# Fitting a nanobody to an archaeal HicB antitoxin

A surface that mixes nonpolar and charged groups poses a chemical problem: a binder gains by shielding the greasy parts from water, but pays for any charge it buries without a partner. The target here, an archaeal HicB family antitoxin from a type II toxin-antitoxin system, presents such a surface, with aromatic side chains on its strands and many acidic residues in its loops. Every structure and outcome below is a computer prediction, with no laboratory measurement behind it.

Target sequence: MSDGDPTERSSTDPDLPAGWTVWNDEPEGRRILAYRPDVFDGDEFPPACMPTLYVAAGAPNRPASEAEYGTTRVWRVEFFLEPEVELVPARTYDTREEAVAGARELAAEFARGELDYRGAYQVPREEYFDELDELTGE

Starting nanobody: EVKLVESGGGLVQPGGSLRLSCAASGSIASLMLVGWYRQTPGKQRDLVADIFRRIFTNYGDSVKGRFTISRDNTKNTVYLQMNSLKPEDTAVYYCYGADFRFRDYWGQGTQVTVSS

Here is the predicted structure of the unmutated complex.
């Protein structure tokens, strides 16, 4: 589809761990992975709580100098549980291919229950944490 | 279901400013990605700006530094502040949204014309 659609949606990536879906994938641009959008759909848990991996060149939502915006050679992977809650410090890579692989690695660690989401919060979110425990493998 | 309606388009001189608004008839909070595209006759729609989960903004190269996207979930509205407008910014501007189920929503478009 090339009639004005912004990006591919609902694509399948066989290398993604269970529970992860490609939400957005721009060729040579950003890539967004979402965890269990069927769970974080607005009923018990809102989409804002959906664990999300964001792959992009440069710094998101921060202008470099105008001369450097969009020409940054650094690629980043950011992992958010909520818009303002990072699960791990942002990781940087030299190429998009490496960043995509890094995002897949983080997705796998999360799905296996290896990341400490309780440590990312200063205020308890016990119902949310219980749901994440249930969804991820230990 | 979400319905998007644009407003704020019009005729403006080069160097001028306009602010586009996009009102959503459903909860805009259900949209994980909201933004603006523009189209000139005979061409495909081009990304102007979008914002993912209220924190990740993305801009087309030709508008960086001049345009600013924002969203206000309490007013169910997405804004595009367009400054330093140029004749090449003349286009129909479309509000766009995507929800967590990968469904796309498009507005009907509003004309922006930059001309002396």
């Amino acid at each position: 589809m090339s009639d004005g659609d912004p990006t591919e949606r609902s694509s399948t990536d066989p290398d993604l761990p269970a529970g992860w879906t490609v939400w957005n994938d721009e060729p040579e641009g950003r890539r967004i992975l979402a965890y269990r959008p069927d769970v974080f759909d607005g009923d018990e848990f809102p989409p804002a709580c959906m664990p999300t991996l964001y792959v992009a060149a440069g710094a998101p939502n921060r202008p470099a100098s105008e001369a450097e915006y969009g020409t940054t050679r650094v690629w980043r992977v950011e992992f958010f549980l909520e818009p303002e809650v990072e699960l791990v410090p942002a990781r940087t890579y030299d190429t998009r291919e490496e960043a995509v692989a890094g995002a897949r690695e983080l997705a796998a660690e999360f799905a296996r229950g290896e990341l400490d989401y309780r440590g990312a919060y200063q205020v308890p979110r016990e119902e949310y944490f219980d749901e994440l425990d249930e969804l991820t493998g230990e | 279901e979400v319905k998007l309606v644009e407003s704020g388009g019009g005729l403006v001189q080069p160097g001028g400013s306009l602010r586009l608004s996009c009102a959503a008839s459903g909860s805009i909070a259900s949209l994980m990605l909201v933004g603006w595209y523009r189209q000139t006759p005979g061409k495909q729609r081009d990304l102007v700006a979008d914002i993912f989960r209220r924190i990740f903004t993305n801009y087309g190269d030709s508008v960086k530094g001049r345009f600013t996207i924002s969203r206000d979930n309490t007013k169910n509205t997405v804004y595009l502040q367009m400054n330093s407008l140029k004749p090449e910014d003349t286009a129909v501007y479309y509000c766009y949204g995507a929800d967590f189920r990968f469904r796309d929503y498009w507005g009907q478009g509003t004309q922006v014309t930059v001309s002396s």

Residues are numbered sequentially along each chain, not by an antibody scheme. Each variant makes substitutions in the working design, the best nanobody so far, and is compared with it.

## CDR1 and CDR2 against the strands

With D50S + D99L, predicted binding is much weaker, and both are discarded. Binder D50 in CDR2 lies near the like-charged target E26 but forms a salt bridge with target R30, while D99 in CDR3 only grazes target W23. The variant cannot be placed reliably. Losing the salt bridge is a plausible cause, though the two substitutions cannot be separated.

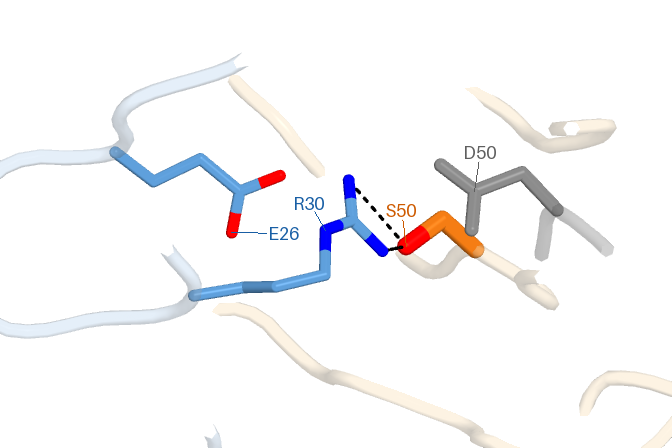
D50S beside target E26 and R30, with the old side chain gray, the new one orange and target residues blue. The close-ups each come from a single predicted structure, whose polar contacts are dashed; only those that persist from model to model count as bonds in the text.

L33S weakens predicted binding, so leucine stays. This CDR1 residue rests against target W23, and with serine no dependable complex emerges. A small polar side chain probably covers the indole ring poorly.

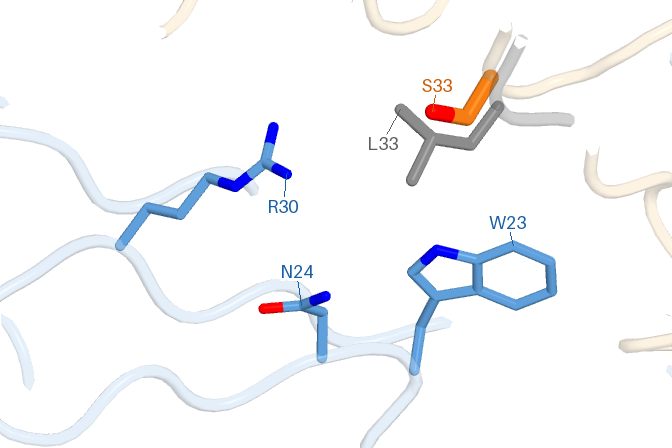
L33S with target W23, N24 and R30.

I55E leaves predicted binding about the same and is not adopted. The CDR2 isoleucine lies against target F80 and P83; glutamate only brushes P83, and the binder settles in a different position. The isoleucine's contacts appear dispensable.

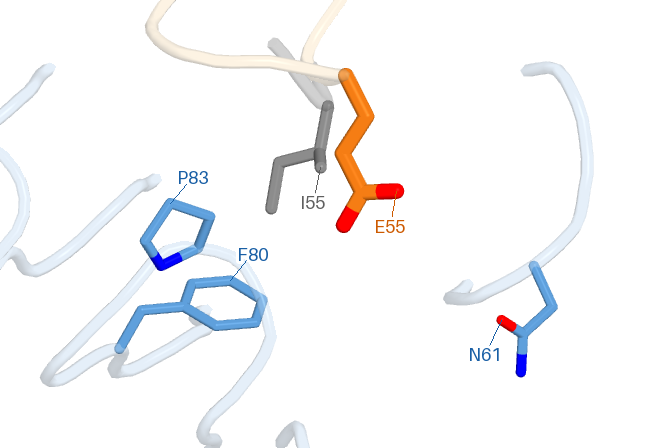
I55E with target N61, F80 and P83.

Next door, F56L makes little difference to predicted binding and is set aside. The phenylalanine touches target Y54, P60, E78 and F80, of which leucine keeps Y54 and F80. New links may compensate: binder R53 hydrogen-bonds to the target P47 backbone, and binder D61 pairs with target R73.

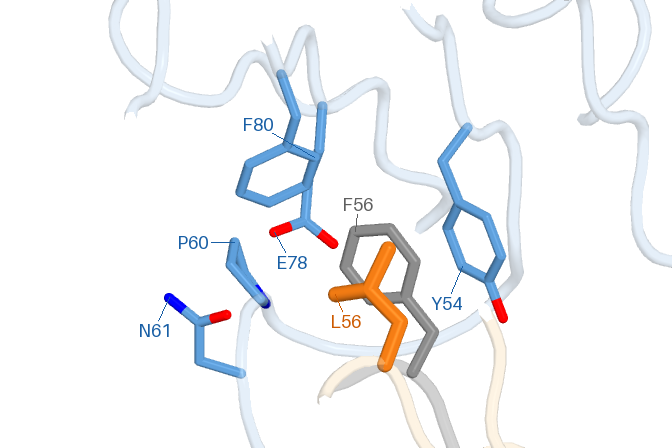
F56L with target Y54, P60, E78 and F80.

Predicted binding is also essentially unchanged by F56Y, so phenylalanine remains. Tyrosine stays against target Y54, E78 and F80, gives up P60 and hydrogen-bonds to E78. That bond may do little more than replace bonds to water.

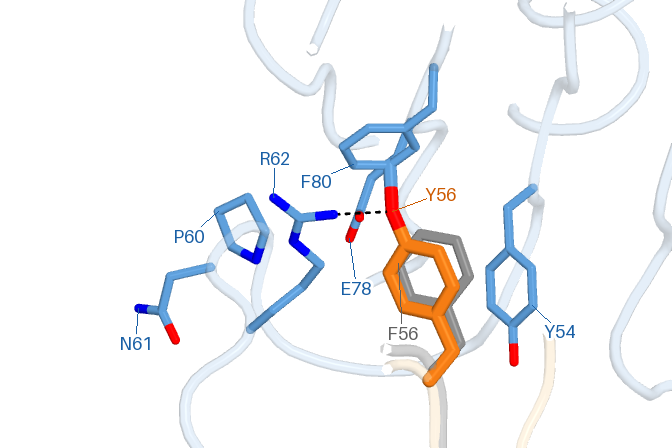
F56Y with target Y54, P60, E78 and F80.

F52L gives weaker predicted binding and is dropped. Binder F52 in CDR2 nestles among target W23, I32, T52 and Y54, and the leucine variant has no trustworthy placement. Leucine is nonpolar too, so the size or flatness of the ring probably matters.

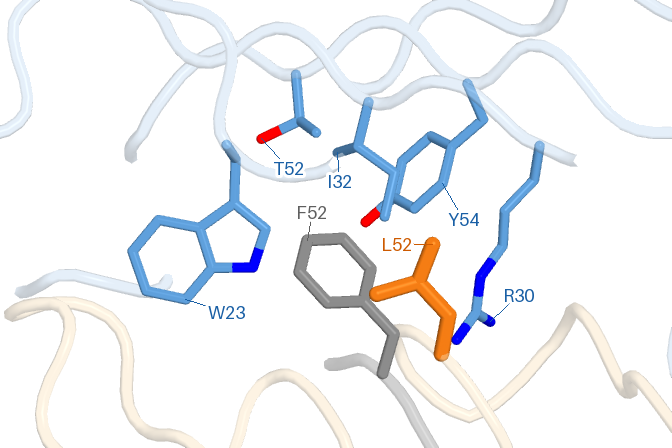
F52L with target W23, I32, T52 and Y54.

## CDR3 and the target's loops

F102Y strengthens predicted binding and enters the working design. Like phenylalanine, tyrosine lies against target R9, S10 and W23, although it leaves T21. The backbone of binder F100 gains a hydrogen bond to target W23, suggesting that the benefit comes from a better-seated CDR3.

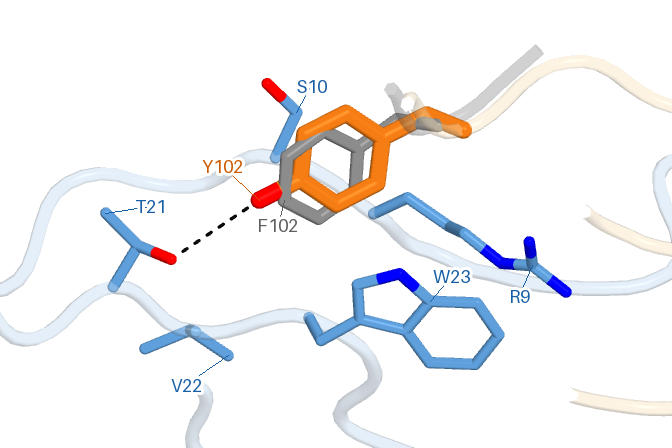
F102Y with target R9, S10, T21 and W23.

Predicted binding weakens with R101Y, which is not kept. The arginine forms a salt bridge with target D41, a residue the uncharged tyrosine scarcely reaches. The bond from the binder F100 backbone to target W23 also disappears, so the charge pair may help position the loop.

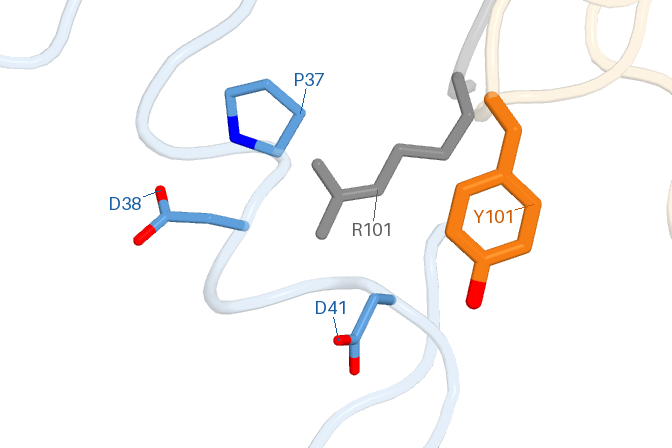
R101Y with target P37, D38 and D41.

F100L has no clear effect on predicted binding and is left out. Leucine keeps the backbone bond to target W23 and the contact with D41, while trading target P47 for P37 and M50. This patch seems to accept more than one nonpolar shape.

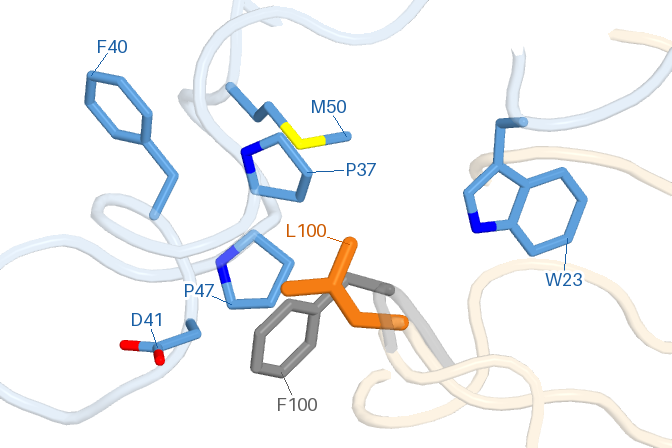
F100L with target W23, P37, D41, P47 and M50.

## Polar anchors and aromatic contacts

For R53T + R101N, predicted binding is weaker, and both arginines stay. Binder R53 in CDR2 hydrogen-bonds to target T52 and the backbone of A48 and M50, whereas the short threonine only skims target P83. Asparagine at 101 loses the salt bridge to target D41 and finds no lasting partner. The binder moves, and its F100 backbone bond to target W23 breaks. Either substitution could be responsible.

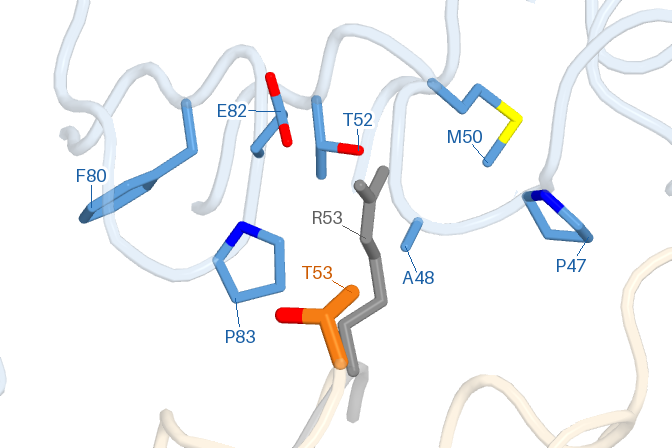
R53T with target A48, M50, T52 and P83.

F52L, now tried with Y102 in place, makes predicted binding much weaker and is again rejected. Without the ring that touches target W23, I32, T52 and Y54, the complex is once more poorly defined. The change in CDR3 evidently cannot make up for it.

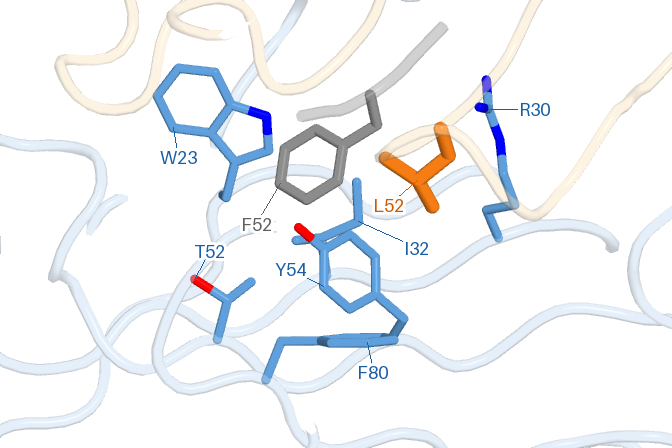
F52L with target W23, I32, T52, Y54 and F80.

F56M + Y96N yields weaker predicted binding, and neither is retained. Methionine preserves the contacts with target Y54, E78 and F80, and binder I55 gains one with target E84. In CDR3, asparagine loses the tyrosine's hydrogen bond to target R9 and makes no consistent contact. This points toward Y96N, although it is not tested alone.

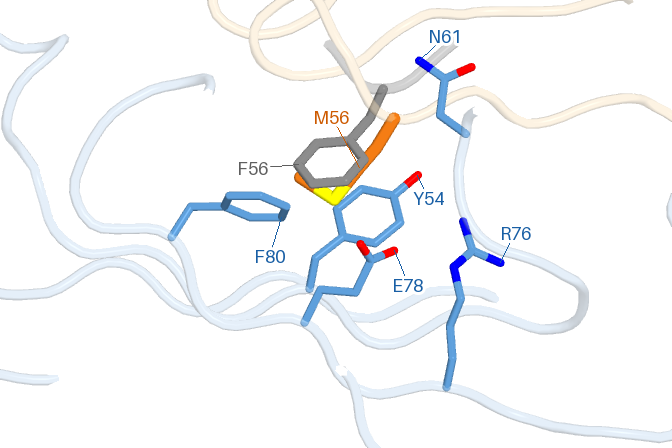
F56M with target Y54, E78 and F80.

## The surface around target W23

With M32F, predicted binding is stronger, and the substitution joins the working design. The CDR1 methionine touches target W23 and M50; phenylalanine keeps both and also reaches P47. Binder F100 now meets target M50, and binder Y102 meets target N24. A broad, rigid ring probably fills this nonpolar patch better than a flexible chain.

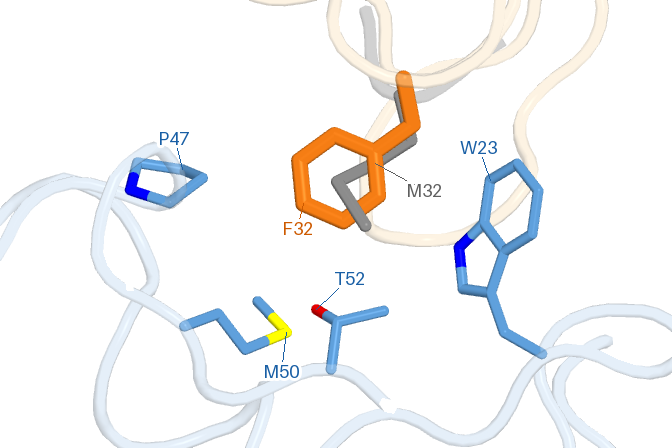
M32F with target W23, P47 and M50.

## Charge and side-chain size in CDR2 and CDR3

D50G + F56N makes predicted binding much weaker and is abandoned. Glycine cannot form the salt bridge to target R30, and asparagine replaces the ring against target Y54, E78 and F80 with a small polar group. No credible binding arrangement is found, and either loss might explain that.

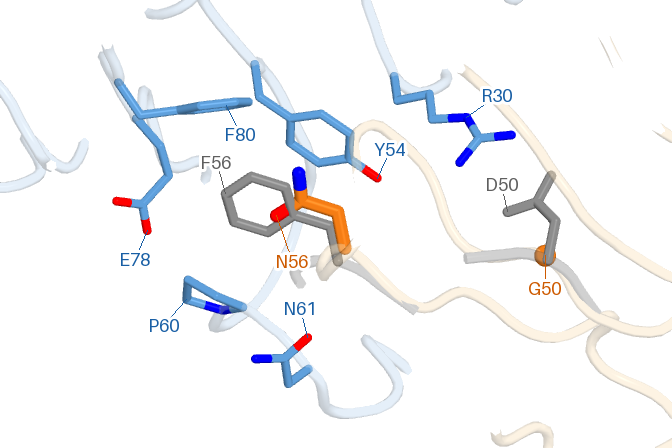
D50G + F56N overlaid on the working design's pose, with target R30, Y54, E78 and F80.

I55R + F100W gives stronger predicted binding, and both are carried forward. Where isoleucine offered only nonpolar contact with target F80 and P83, arginine stays against F80, forms salt bridges with E78 and E86, and hydrogen-bonds to the P83 backbone. Its own backbone bonds to target N61, and binder Y59 gains contact with target P63. Tryptophan keeps the phenylalanine's contacts with target D41, P47 and M50 and the backbone bond to W23. A positive charge suits the acidic surroundings of position 55, but the credit cannot be divided.

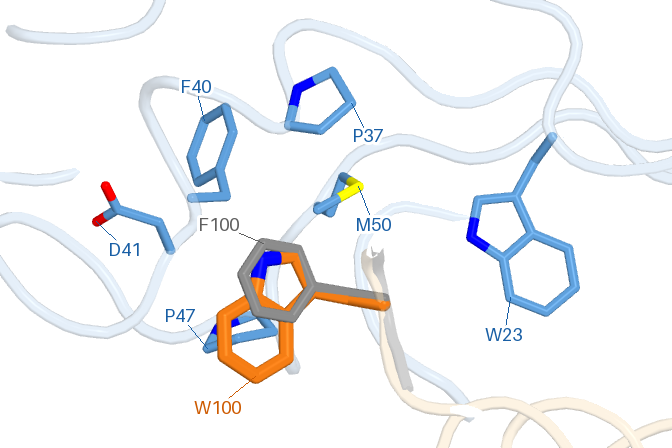
F100W with target W23, D41, P47 and M50.

Predicted binding is much weaker with D50Y + Y102K, so both are discarded. Tyrosine at 50 puts bulk in place of the charge paired with target R30. At 102, the old tyrosine touches target R9, W23 and N24 and hydrogen-bonds to N24; lysine would bring a positive charge near R9. The variant's placement is too uncertain to tell which matters.

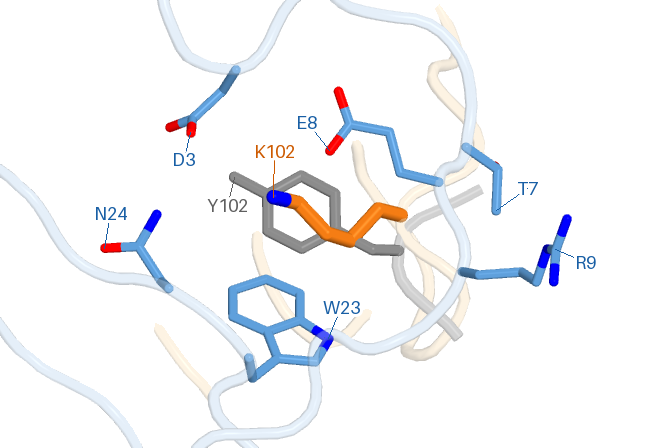
Y102K with target R9, W23 and N24.

F56V + D104E also leaves predicted binding much weaker and is not taken up. Valine keeps target Y54 and F80 but loses P60, E78 and a backbone bond to N61. Position 104 in CDR3 merely exchanges a glancing contact with target P6 for one with R9. Binder L33 gains target R30, but binder R53, N58 and Y59 lose target F80, R30 and P63, respectively. Since leucine is tolerated at 56, the shorter, β-branched valine may unsettle CDR2, though D104E could contribute.

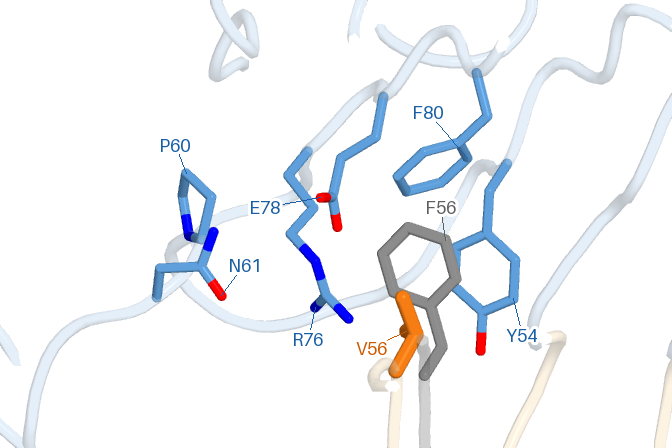
F56V with target Y54, P60, N61, E78 and F80.

L33M + Y102S strengthens predicted binding, and both enter the working design. Methionine lies against target W23 as leucine does. Serine gives up the tyrosine's contact with target N24 but touches R9, S10 and W23, hydrogen-bonding to R9, including backbone to backbone, and to the W23 backbone. The binder D99 backbone now bonds to target W23, and binder W100 touches target P37 and bonds to its backbone. A small residue may let CDR3 draw closer, although a contribution from L33M cannot be excluded.

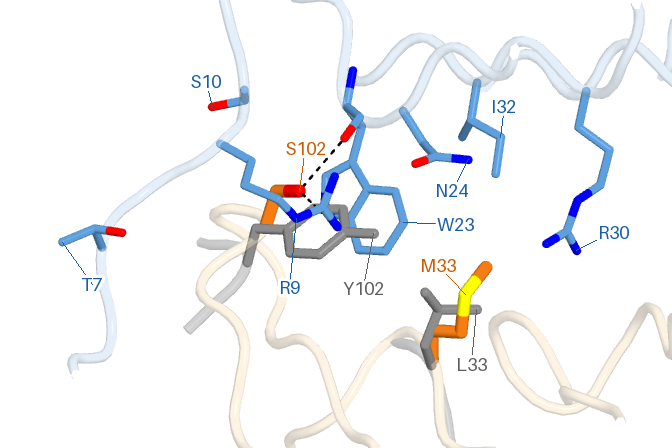
L33M + Y102S with target R9, S10, W23 and N24.

## What this target wants from a binder

The best design overall carries M32F + L33M + I55R + F100W + F102S. Its interface is modelled with confidence, and its predicted binding is much stronger than that of the starting nanobody.

Final nanobody: EVKLVESGGGLVQPGGSLRLSCAASGSIASLFMVGWYRQTPGKQRDLVADIFRRRFTNYGDSVKGRFTISRDNTKNTVYLQMNSLKPEDTAVYYCYGADWRSRDYWGQGTQVTVSS

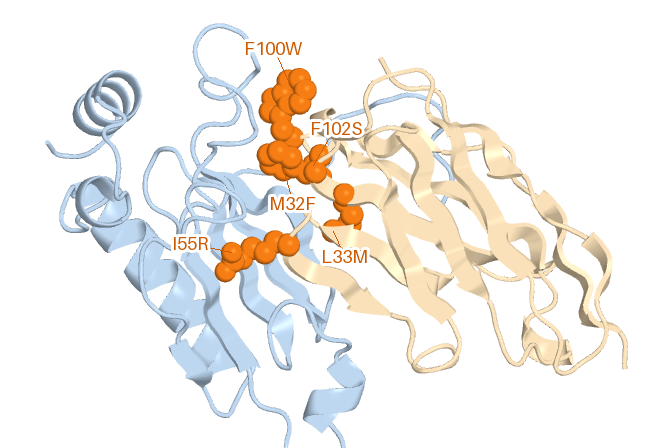
The final complex, with the target pale blue, the binder pale orange and side chains that differ from the start as orange spheres.

The predictions favor nonpolar cover for target W23 and its neighbors: phenylalanine at binder positions 32 and 52, leucine or methionine at 33, and a large nonpolar residue at 100. Binder position 56, against target Y54 and F80, accepts phenylalanine, tyrosine or leucine.

Around these contacts, they favor matched polar groups: binder D50 for target R30, R53 for the target backbone around A48 and M50, R55 for target E78 and E86, and Y96 for target R9. The evidence for these choices comes from paired substitutions and is less certain. Arginine is preferred at binder position 101, though in the final complex it lies against target E8 instead of pairing with D41. At 102, tyrosine improves on phenylalanine, and serine with M33 does better still, both accompanied by new backbone hydrogen bonds from CDR3.

The clearest substitutions to avoid are F52L, L33S and R101Y. Replacing binder D50, R53 or Y96, putting asparagine or valine at 56, or placing lysine at 102 also warrants caution, since each occurs only in paired variants with weaker predicted binding.